Scientist: The target is the auto-transporter adhesin head GIN domain-containing protein from Siphonobacter.

Target sequence: MLLGYLLVLTMMACQPTLPTRVLEGTFVGPGSVQASQGGLTSYAEIEITLKPLTATTVEVSSPEFKSFIIQRLAHSGTTIFLSDNEQNLFHFSGEPSTRSLLVDWTTEIAGQRQTIRFGGRKKSLVFII

Starting minibinder: SMLEVLREHDAHFERELGRLAAQYEAVLREKGPEEGMAELEHIAELYRQADRNLGKVRRRIREEKARLAQ

The predicted pose of the binder on its target:
């Protein structure tokens, strides 16, 4: 590693953090998955993982459904929500005491429709001391 | 429960709408409609978007109440 190049790269890489970075992580709460060919499965507790891709997009994943991408996210204060007039719903609240997520999303992947309904909170990091 | 989460998000959107309205009024008062035009348009667009999403949350609350009554 060239120390001179590392210093310059570090200064050049001092870029604003993606505004969607607060979404990154795993959320836990009640939800359901409705598959067009598999029926409805309801969960008292399901985990979903959010991976920010851009300032306005996030990838949603879980073992229980096929991953999908949410686009056109708007930012206001500590909240992130859909910016357009779609039937779907995405709402993240970063207000104090809550990092709460609501997702109601119908998507079609490989010719199969799935409807995801989720409401939950961001999982805390576990510290082992 | 899902209904508890939905009601929590309804309250969050209500607060966000109030905050955006206050920001709109503050920009209008401080800069006026011409100097503040870009900010006012941005705030108004966020308000419309948040209001539409609150409508979706309220529809989901009605659906969830109906589901629980069955």
């Amino acid at each position: 590693m060239l120390l001179g190049y590392l210093l310059v790269l570090t200064m050049m890489a001092c870029q604003p953090t993606l505004p969607t970075r607060v979404l990154e992580g795993t959320f836990v709460g009640p939800g359901s998955v409705q598959a067009s060919q598999g029926g409805l499965t309801s969960y008292a507790e399901i985990e979903i993982t959010l991976k920010p891709l851009t300032a306005t997009t996030v990838e949603v994943s879980s073992p229980e459904f096929k991953s999908f991408i949410i686009q056109r996210l708007a930012h206001s204060g500590t909240t992130i929500f859909l910016s357009d007039n779609e039937q779907n719903l995405f709402h993240f609240s970063g207000e104090p005491s809550t990092r709460s997520l609501l997702v109601d999303w119908t998507t079609e992947i490989a010719g199969q429709r799935q409807t995801i309904r989720f409401g939950g909170r961001k999982k805390s990091l576990v510290f082992i001391i | 429960s899902m209904l508890e989460v939905l009601r929590e998000h309804d309250a969050h959107f209500e607060r966000e709408l109030g905050r955006l309205a206050a920001q709109y009024e503050a920009v209008l008062r401080e800069k006026g409609p011409e100097e503040g035009m870009a900010e006012l348009e941005h705030i108004a667009e966020l308000y419309r978007q948040a209001d539409r999403n609150l409508g979706k949350v309220r529809r989901r609350i009605r659906e969830e109440k109906a589901r629980l009554a069955q």

Colleague: All structures and binding outcomes here come from computational prediction rather than measurement.

Scientist: What does Leu46Gln do in the binder's second helix?

Colleague: Leu46 only grazes the target's Ala74, His75, Ser76 and Phe81. The predicted loss is large. Gln46 finds no lasting partner, and the binder's Phe13, Glu16 and Gln49 also lose contacts. The leucine may help seat the helices in a way a polar amide cannot.

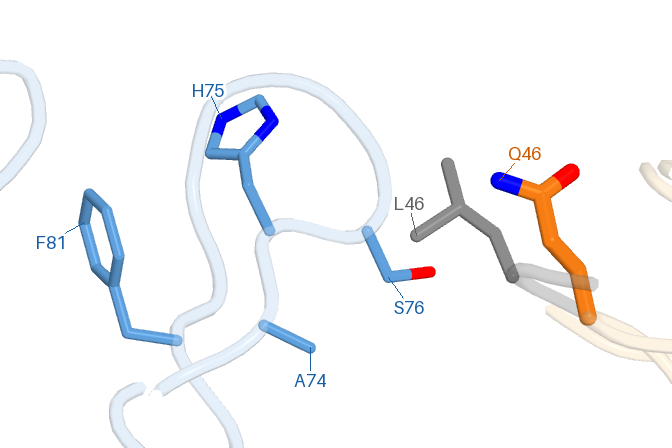
Leu46Gln near target Ala74, His75, Ser76 and Phe81, with the old side chain gray, the new one orange and target residues blue. Each close-up shows one of several predicted models, with close polar atoms joined by dashes; only those that persist from model to model count as bonds in the text.

Scientist: And His9Ala, in the first helix?

Colleague: His9 hydrogen-bonds to the target's His91 and Ser100 and lies against both, along with Leu101 and Leu102. The modelled interface deteriorates. Alanine touches only His91, and a methyl group cannot hydrogen-bond, which probably explains the loss.

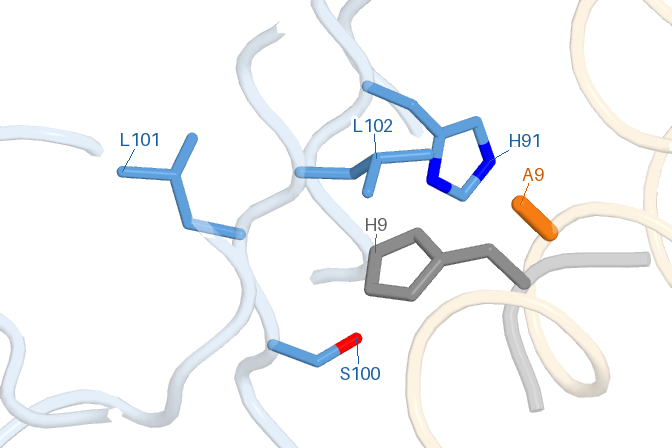
His9Ala with target His91, Ser100, Leu101 and Leu102.

Scientist: What about Lys56Ser, in the second helix?

Colleague: Lys56 hydrogen-bonds to the backbone of Glu86 and Asn88 in a target loop and rests on Leu89. This is a predicted loss. Serine just brushes Leu89 and seems too short to reach the loop.

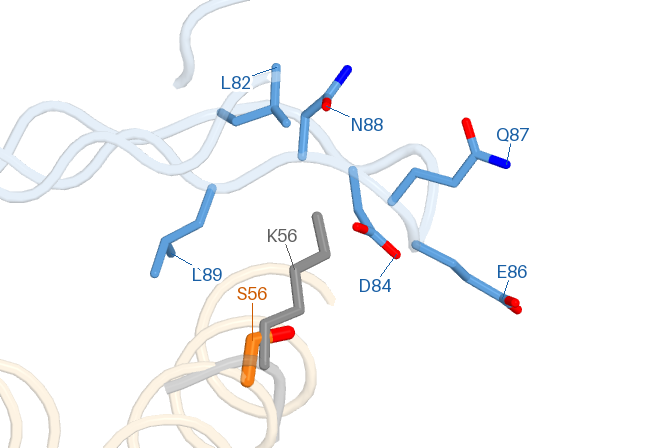
Lys56Ser beside the target's Asp84, Glu86, Asn88 and Leu89.

Scientist: Suppose that loop-binding lysine becomes arginine, Lys56Arg?

Colleague: The modelled interface deteriorates sharply. Arginine keeps the Asn88 backbone bond and the Leu89 contact but drops the bond to Glu86. Positive charge alone appears insufficient, though so small a change in contacts hardly explains the size of the loss.

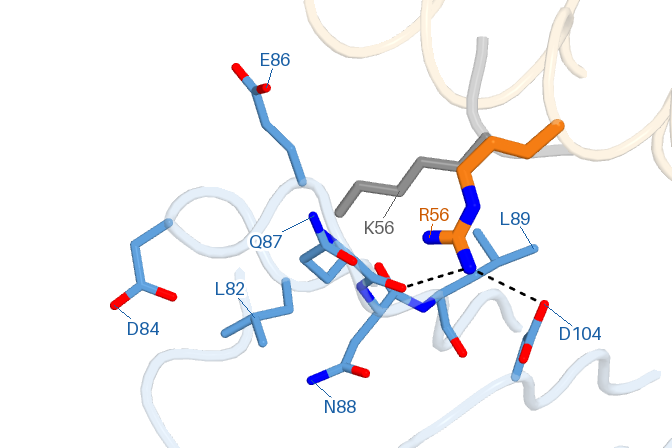
Lys56Arg with target Glu86, Asn88, Leu89 and Asp104.

Scientist: How does His9Met fare, replacing the ring that bonds to the target's His91 and Ser100?

Colleague: It brings a large predicted loss. Met9 has no stable contact, the binder shifts, and its His12, Phe13 and Arg15 lose interactions. Hydrophobic bulk apparently cannot replace a polar ring here.

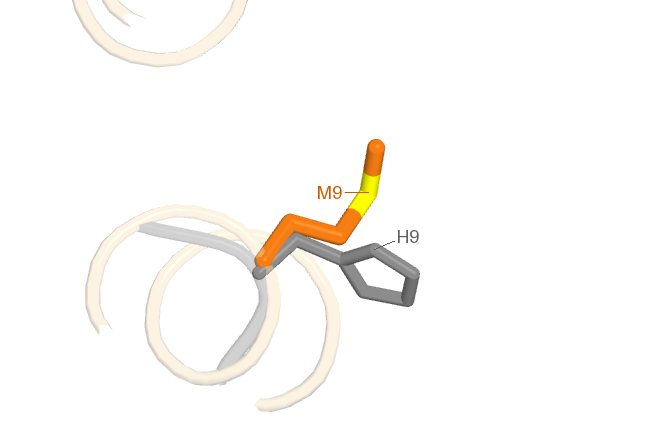
His9Met, with the parent binder overlaid on the variant's pose.

Scientist: And Lys56Phe, where the lysine meets the target's loop backbone and Leu89?

Colleague: The modelled interface deteriorates. Phenylalanine lies against the target's Glu86, Gln87, Asn88, Leu89 and Asp104, but its side chain offers no hydrogen bonds. Covering this largely polar patch without bonding to it is probably a poor trade.

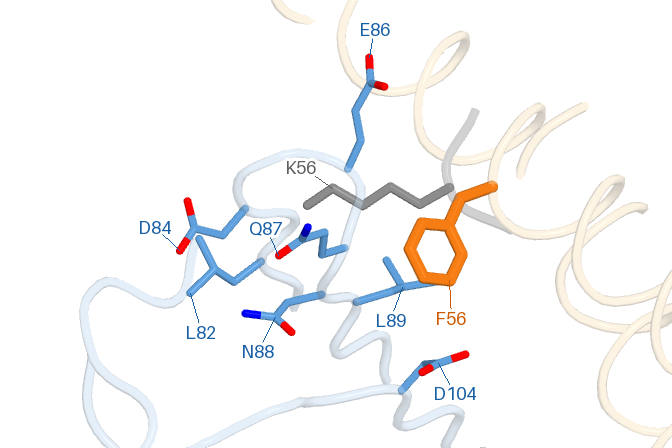
Lys56Phe with target Glu86, Gln87, Asn88, Leu89 and Asp104.

Scientist: What happens with His12Tyr in the first helix?

Colleague: His12 sits against the target's His91, Ser93 and Glu95. The outcome is a large predicted loss. Tyrosine keeps His91 and hydrogen-bonds to Thr79, but leaves Ser93 and Glu95, while the binder's Phe13, Glu16 and Gln49 lose contacts. The longer side chain may disturb how the binder sits.

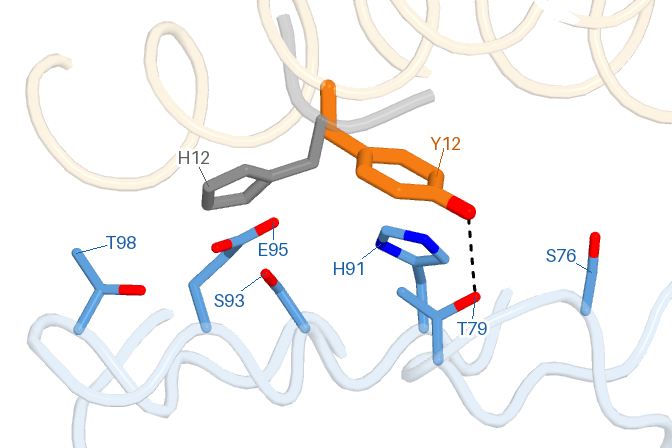
His12Tyr with target Thr79, His91, Ser93 and Glu95.

Scientist: And Gln49Ile in the second helix?

Colleague: Gln49 contacts the target's Phe81 and Ser83 and hydrogen-bonds to the Ser83 backbone. The modelled interface improves, and this variant becomes the parent sequence. Ile49 nestles against Leu82 and Asp84. The binder's Asn53 takes over the Ser83 backbone bond and Arg52 gains a salt bridge to Asp84, although contacts with Phe81 disappear. A branched hydrophobic side chain probably suits Leu82, with neighbours supplying the polar bonds.

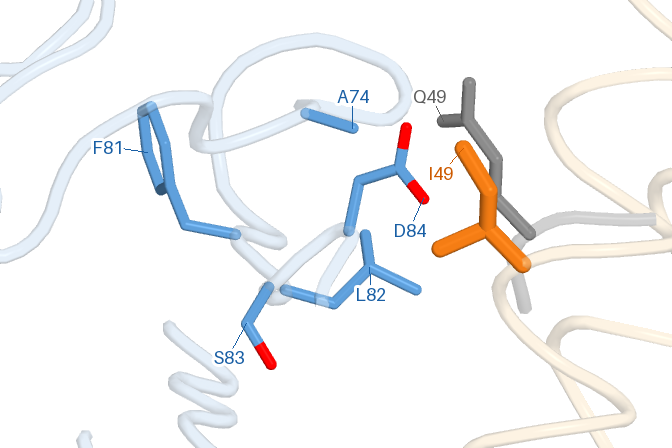
Gln49Ile with target Phe81, Leu82, Ser83 and Asp84.

Scientist: What does Phe13Leu do in that new parent?

Colleague: Phe13, in the first helix, now touches only the target's His91. The modelled interface holds about level, so the substitution is not adopted. Leucine keeps His91 and adds Leu82, suggesting that an aromatic ring is dispensable here.

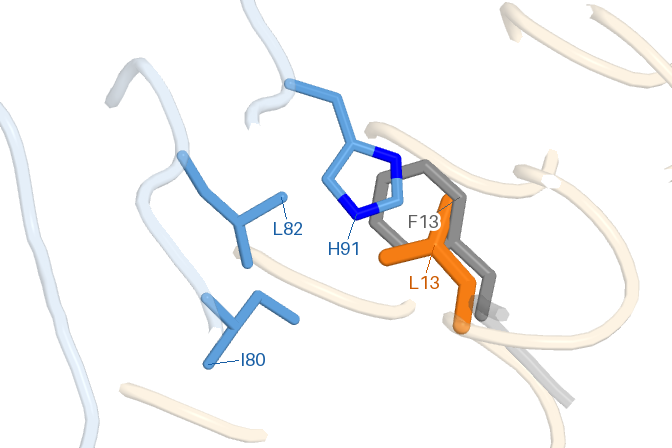
Phe13Leu with target Ile80, Leu82 and His91.

Scientist: What if Phe13Leu comes together with Ala38Pro, Arg52Gln and Lys56His?

Colleague: Phe13 touches the target's His91, Ala38 has no lasting target contact, Arg52 pairs with Asp84, and Lys56 bonds to the loop backbone and rests on Leu89. Together they give a predicted gain, and all four enter the parent sequence.

Leu13 keeps His91, and Pro38 stays off the interface. Gln52 bonds to the Asn85 backbone and touches Glu86, while the binder's Arg48 takes up the Asp84 salt bridge. His56 lies against Asn88, Leu89 and Asp104 and hydrogen-bonds to Asp104. A ring that both packs and bonds may suit this patch, but no single substitution can take the credit.

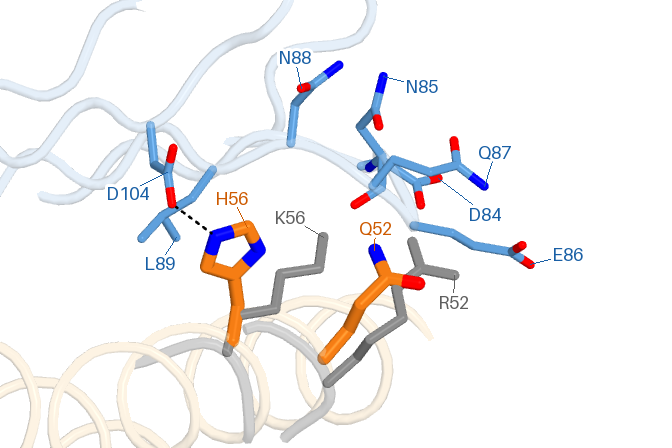
Lys56His and Arg52Gln with target Asp84, Asn85, Glu86, Asn88, Leu89 and Asp104.

Scientist: How about Met2Leu, His9Arg, His12Ala and His56Arg?

Colleague: Met2 rests on the target's Phe118, His9 bonds to His91 and Ser100, His12 touches Ser93, and His56 bonds to Asp104. The modelled interface deteriorates severely. The binder adopts a different pose, in which none of the new residues holds a contact. Earlier results make positions 9 and 56 suspects, though their effects cannot be separated.

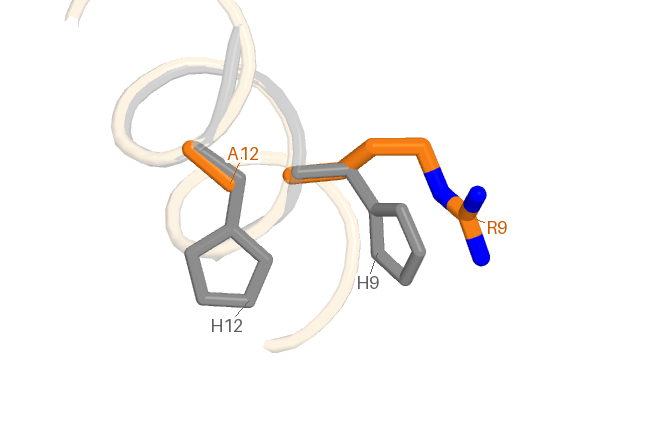
His9Arg and His12Ala, with the parent binder overlaid on the variant's pose.

Scientist: And Ser1Leu, Glu16Ile, Arg19Ile and Arg48Lys?

Colleague: Ser1 skims the target's Pro30, and Arg19 skims Ser76 and Ile80. Glu16 bonds to Ser76 and touches Ile80, while Arg48 pairs with Asp84 close to the like-charged Arg72. A large predicted loss follows. Leu1 settles against Pro30, but the other new residues find no stable partners. Losing the Ser76 bond and the Asp84 salt bridge plausibly outweighs that extra packing.

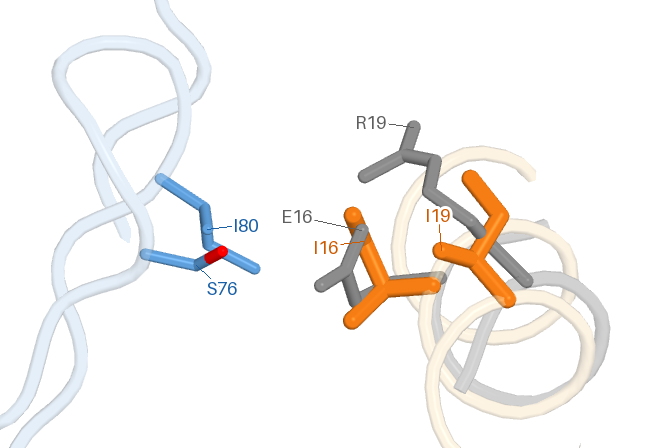
Glu16Ile and Arg19Ile with target Ser76 and Ile80.

Scientist: What comes of Ser1Tyr, Arg15Trp, Glu16Tyr and His56Asn?

Colleague: Ser1 lightly meets the target's Pro30, Arg15 forms a salt bridge with Glu95, Glu16 bonds to Ser76, and His56 bonds to Asp104. The modelled interface deteriorates markedly. Tyr1 lies on Pro30 and Tyr16 on Ser76, Ile80 and Leu82, but Trp15 hardly reaches Glu95 and Asn56 keeps only Leu89. The added aromatic surface seems not to repay the lost polar interactions.

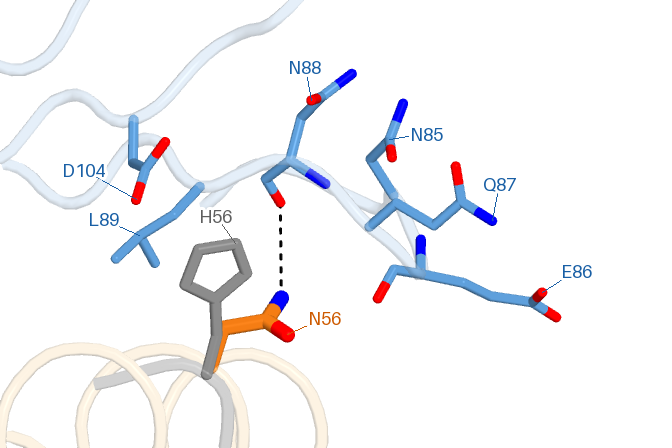
His56Asn with target Asn88, Leu89 and Asp104.

Scientist: What about His9Asn alone, an amide in place of the ring bonded to the target's His91 and Ser100?

Colleague: The predicted loss is large. Asparagine still bonds to His91 and touches Leu102, but lets go of Ser100 and Leu101. The binder's Glu8 loses its Ser100 bond too. Taken with alanine and methionine, this suggests the site needs histidine's shape as well as its ability to bridge His91 and Ser100.

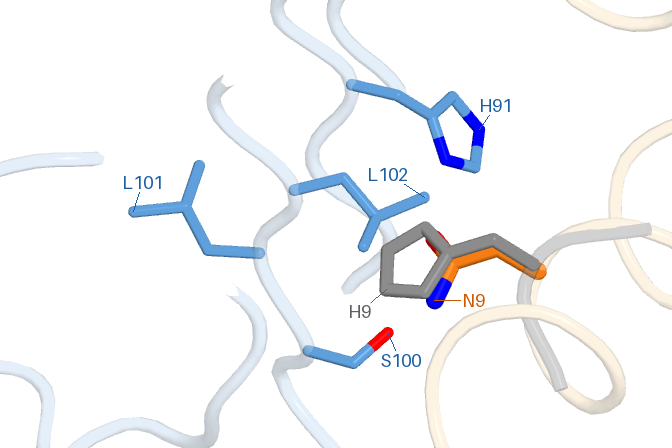
His9Asn with target His91, Ser100, Leu101 and Leu102.

Scientist: And Leu6Phe, Glu8Lys, Leu13Arg and Arg60Lys?

Colleague: Leu6 rests on the target's Leu102 and Leu13 on His91. Glu8 bonds to Ser100 and pairs with Arg121, while Arg60 pairs with Asp104 and lies against Arg117. The modelled interface deteriorates greatly. The binder sits in another pose, with none of the new residues in lasting contact. Reversing the charge opposite Arg121 could contribute, but it is not tested alone.

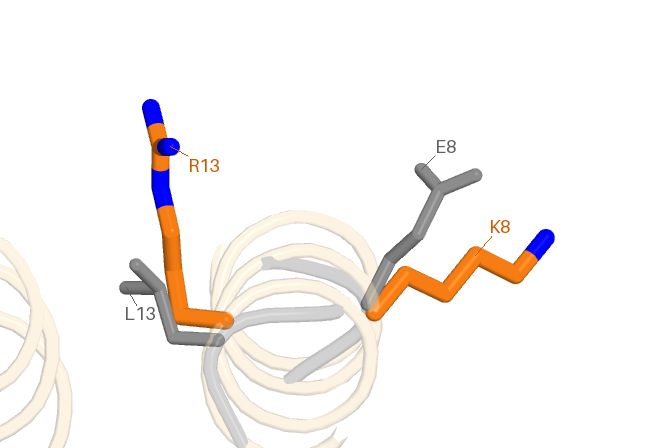
Glu8Lys and Leu13Arg, with the parent binder overlaid on the variant's pose.

Scientist: How does His12Asp compare?

Colleague: In this parent, His12 touches only the target's Ser93. The modelled interface is essentially unchanged, and the parent sequence stays. Aspartate keeps that contact and adds a hydrogen bond to Ser93. Position 12 may accommodate a compact polar residue more readily than a long one like tyrosine.

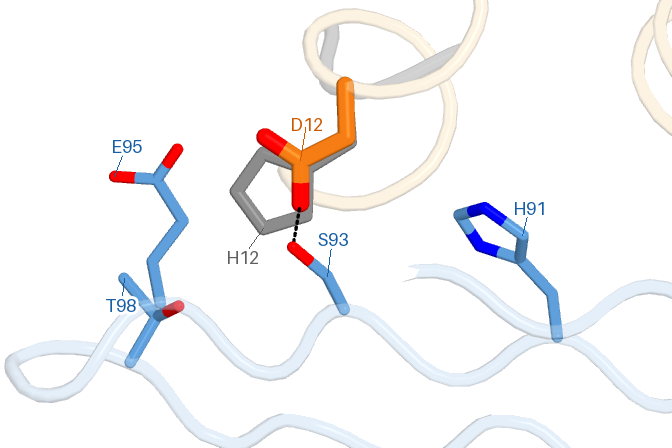
His12Asp with target His91, Ser93, Glu95 and Thr98.

Scientist: What about Glu45Ala, Arg48Leu, Asn53Asp and Arg60Tyr, all in the second helix?

Colleague: Glu45 sits near the target's like-charged Asp84, and Arg48 pairs with Asp84 near Arg72. Asn53 touches Leu82 and Leu89 and bonds to the Ser83 backbone. Arg60 pairs with Asp104 beside Arg117. The result is a predicted loss. Ala45 and Leu48 hold no contacts, Asp53 keeps only Leu89, and Tyr60 only Arg117. Relieving the like-charge encounters probably fails to offset the lost salt bridges and backbone bond.

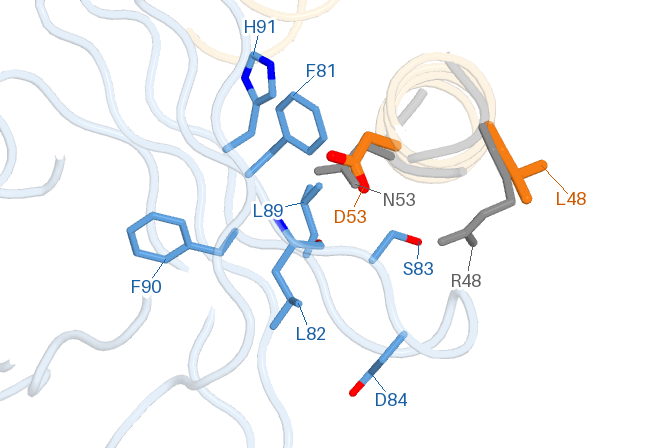
Asn53Asp and Arg48Leu with target Leu82, Ser83, Asp84 and Leu89.

Scientist: And Val5Met, Leu13Pro, Arg15Lys and Arg48Tyr?

Colleague: Val5 lies on the target's Gly119 and Leu13 on His91, while Arg15 and Arg48 pair with Glu95 and Asp84 respectively. This variant shows a large predicted loss. Met5 spreads across Gly119, Gly120 and Arg121, but the other new residues make no stable contact. Proline may distort the first helix, and the missing salt bridges could add to the cost.

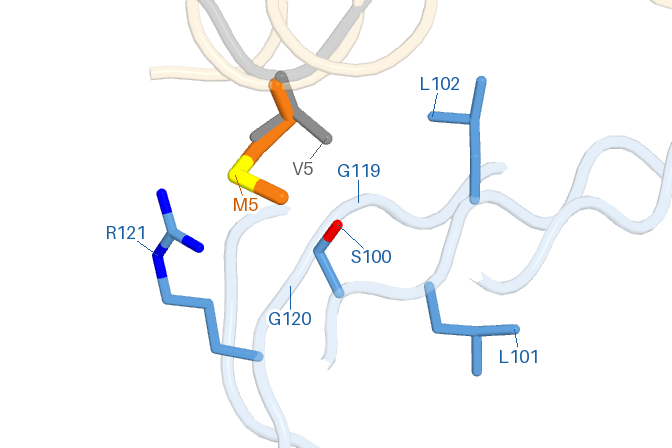
Val5Met with target Gly119, Gly120 and Arg121.

Scientist: Which design comes out best overall?

Colleague: The one carrying Phe13Leu, Ala38Pro, Gln49Ile, Arg52Gln and Lys56His. Its interface is confidently predicted and improves on the starting model.

Final minibinder: SMLEVLREHDAHLERELGRLAAQYEAVLREKGPEEGMPELEHIAELYRIADQNLGHVRRRIREEKARLAQ

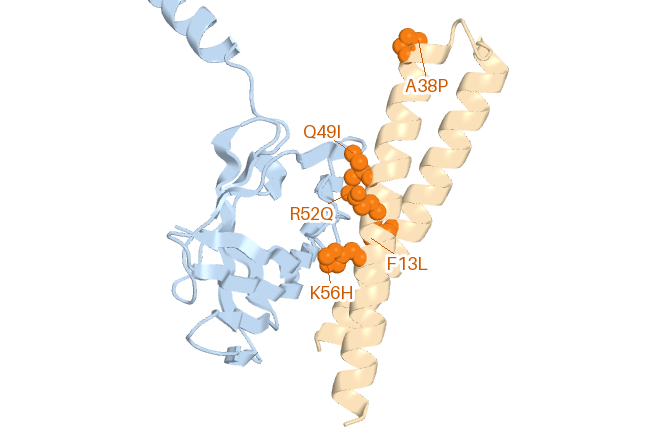
The final complex, with the target pale blue, the binder pale orange and side chains that differ from the start as orange spheres.

Scientist: So what does this target want from a binder?

Colleague: In the first helix, the predictions favor histidine at position 9, bridging the target's His91 and Ser100. Position 12 tolerates histidine or aspartate, and position 13 phenylalanine or leucine. In the second helix, they favor leucine over glutamine at 46 and isoleucine at 49, against the target's Leu82. Position 56 appears to need both reach and well-placed hydrogen bonding, as with lysine to the loop backbone or histidine to Asp104.

The best model also has hydrophobic residues at 2, 5, 6 and 57, and hydrogen bonds from Glu16, Gln52 and Asn53. Binder Glu8, Arg15, Arg48, Arg60 and Glu63 pair with target Arg121, Glu95, Asp84, Asp104 and Arg117 respectively. None of these is tested alone, so their individual worth is uncertain.

The predictions argue against replacing His9, against tyrosine at 12, and against serine, arginine or phenylalanine at 56. More tentatively, they discourage proline within the first helix and giving up salt bridges or hydrogen bonds merely to cover more surface.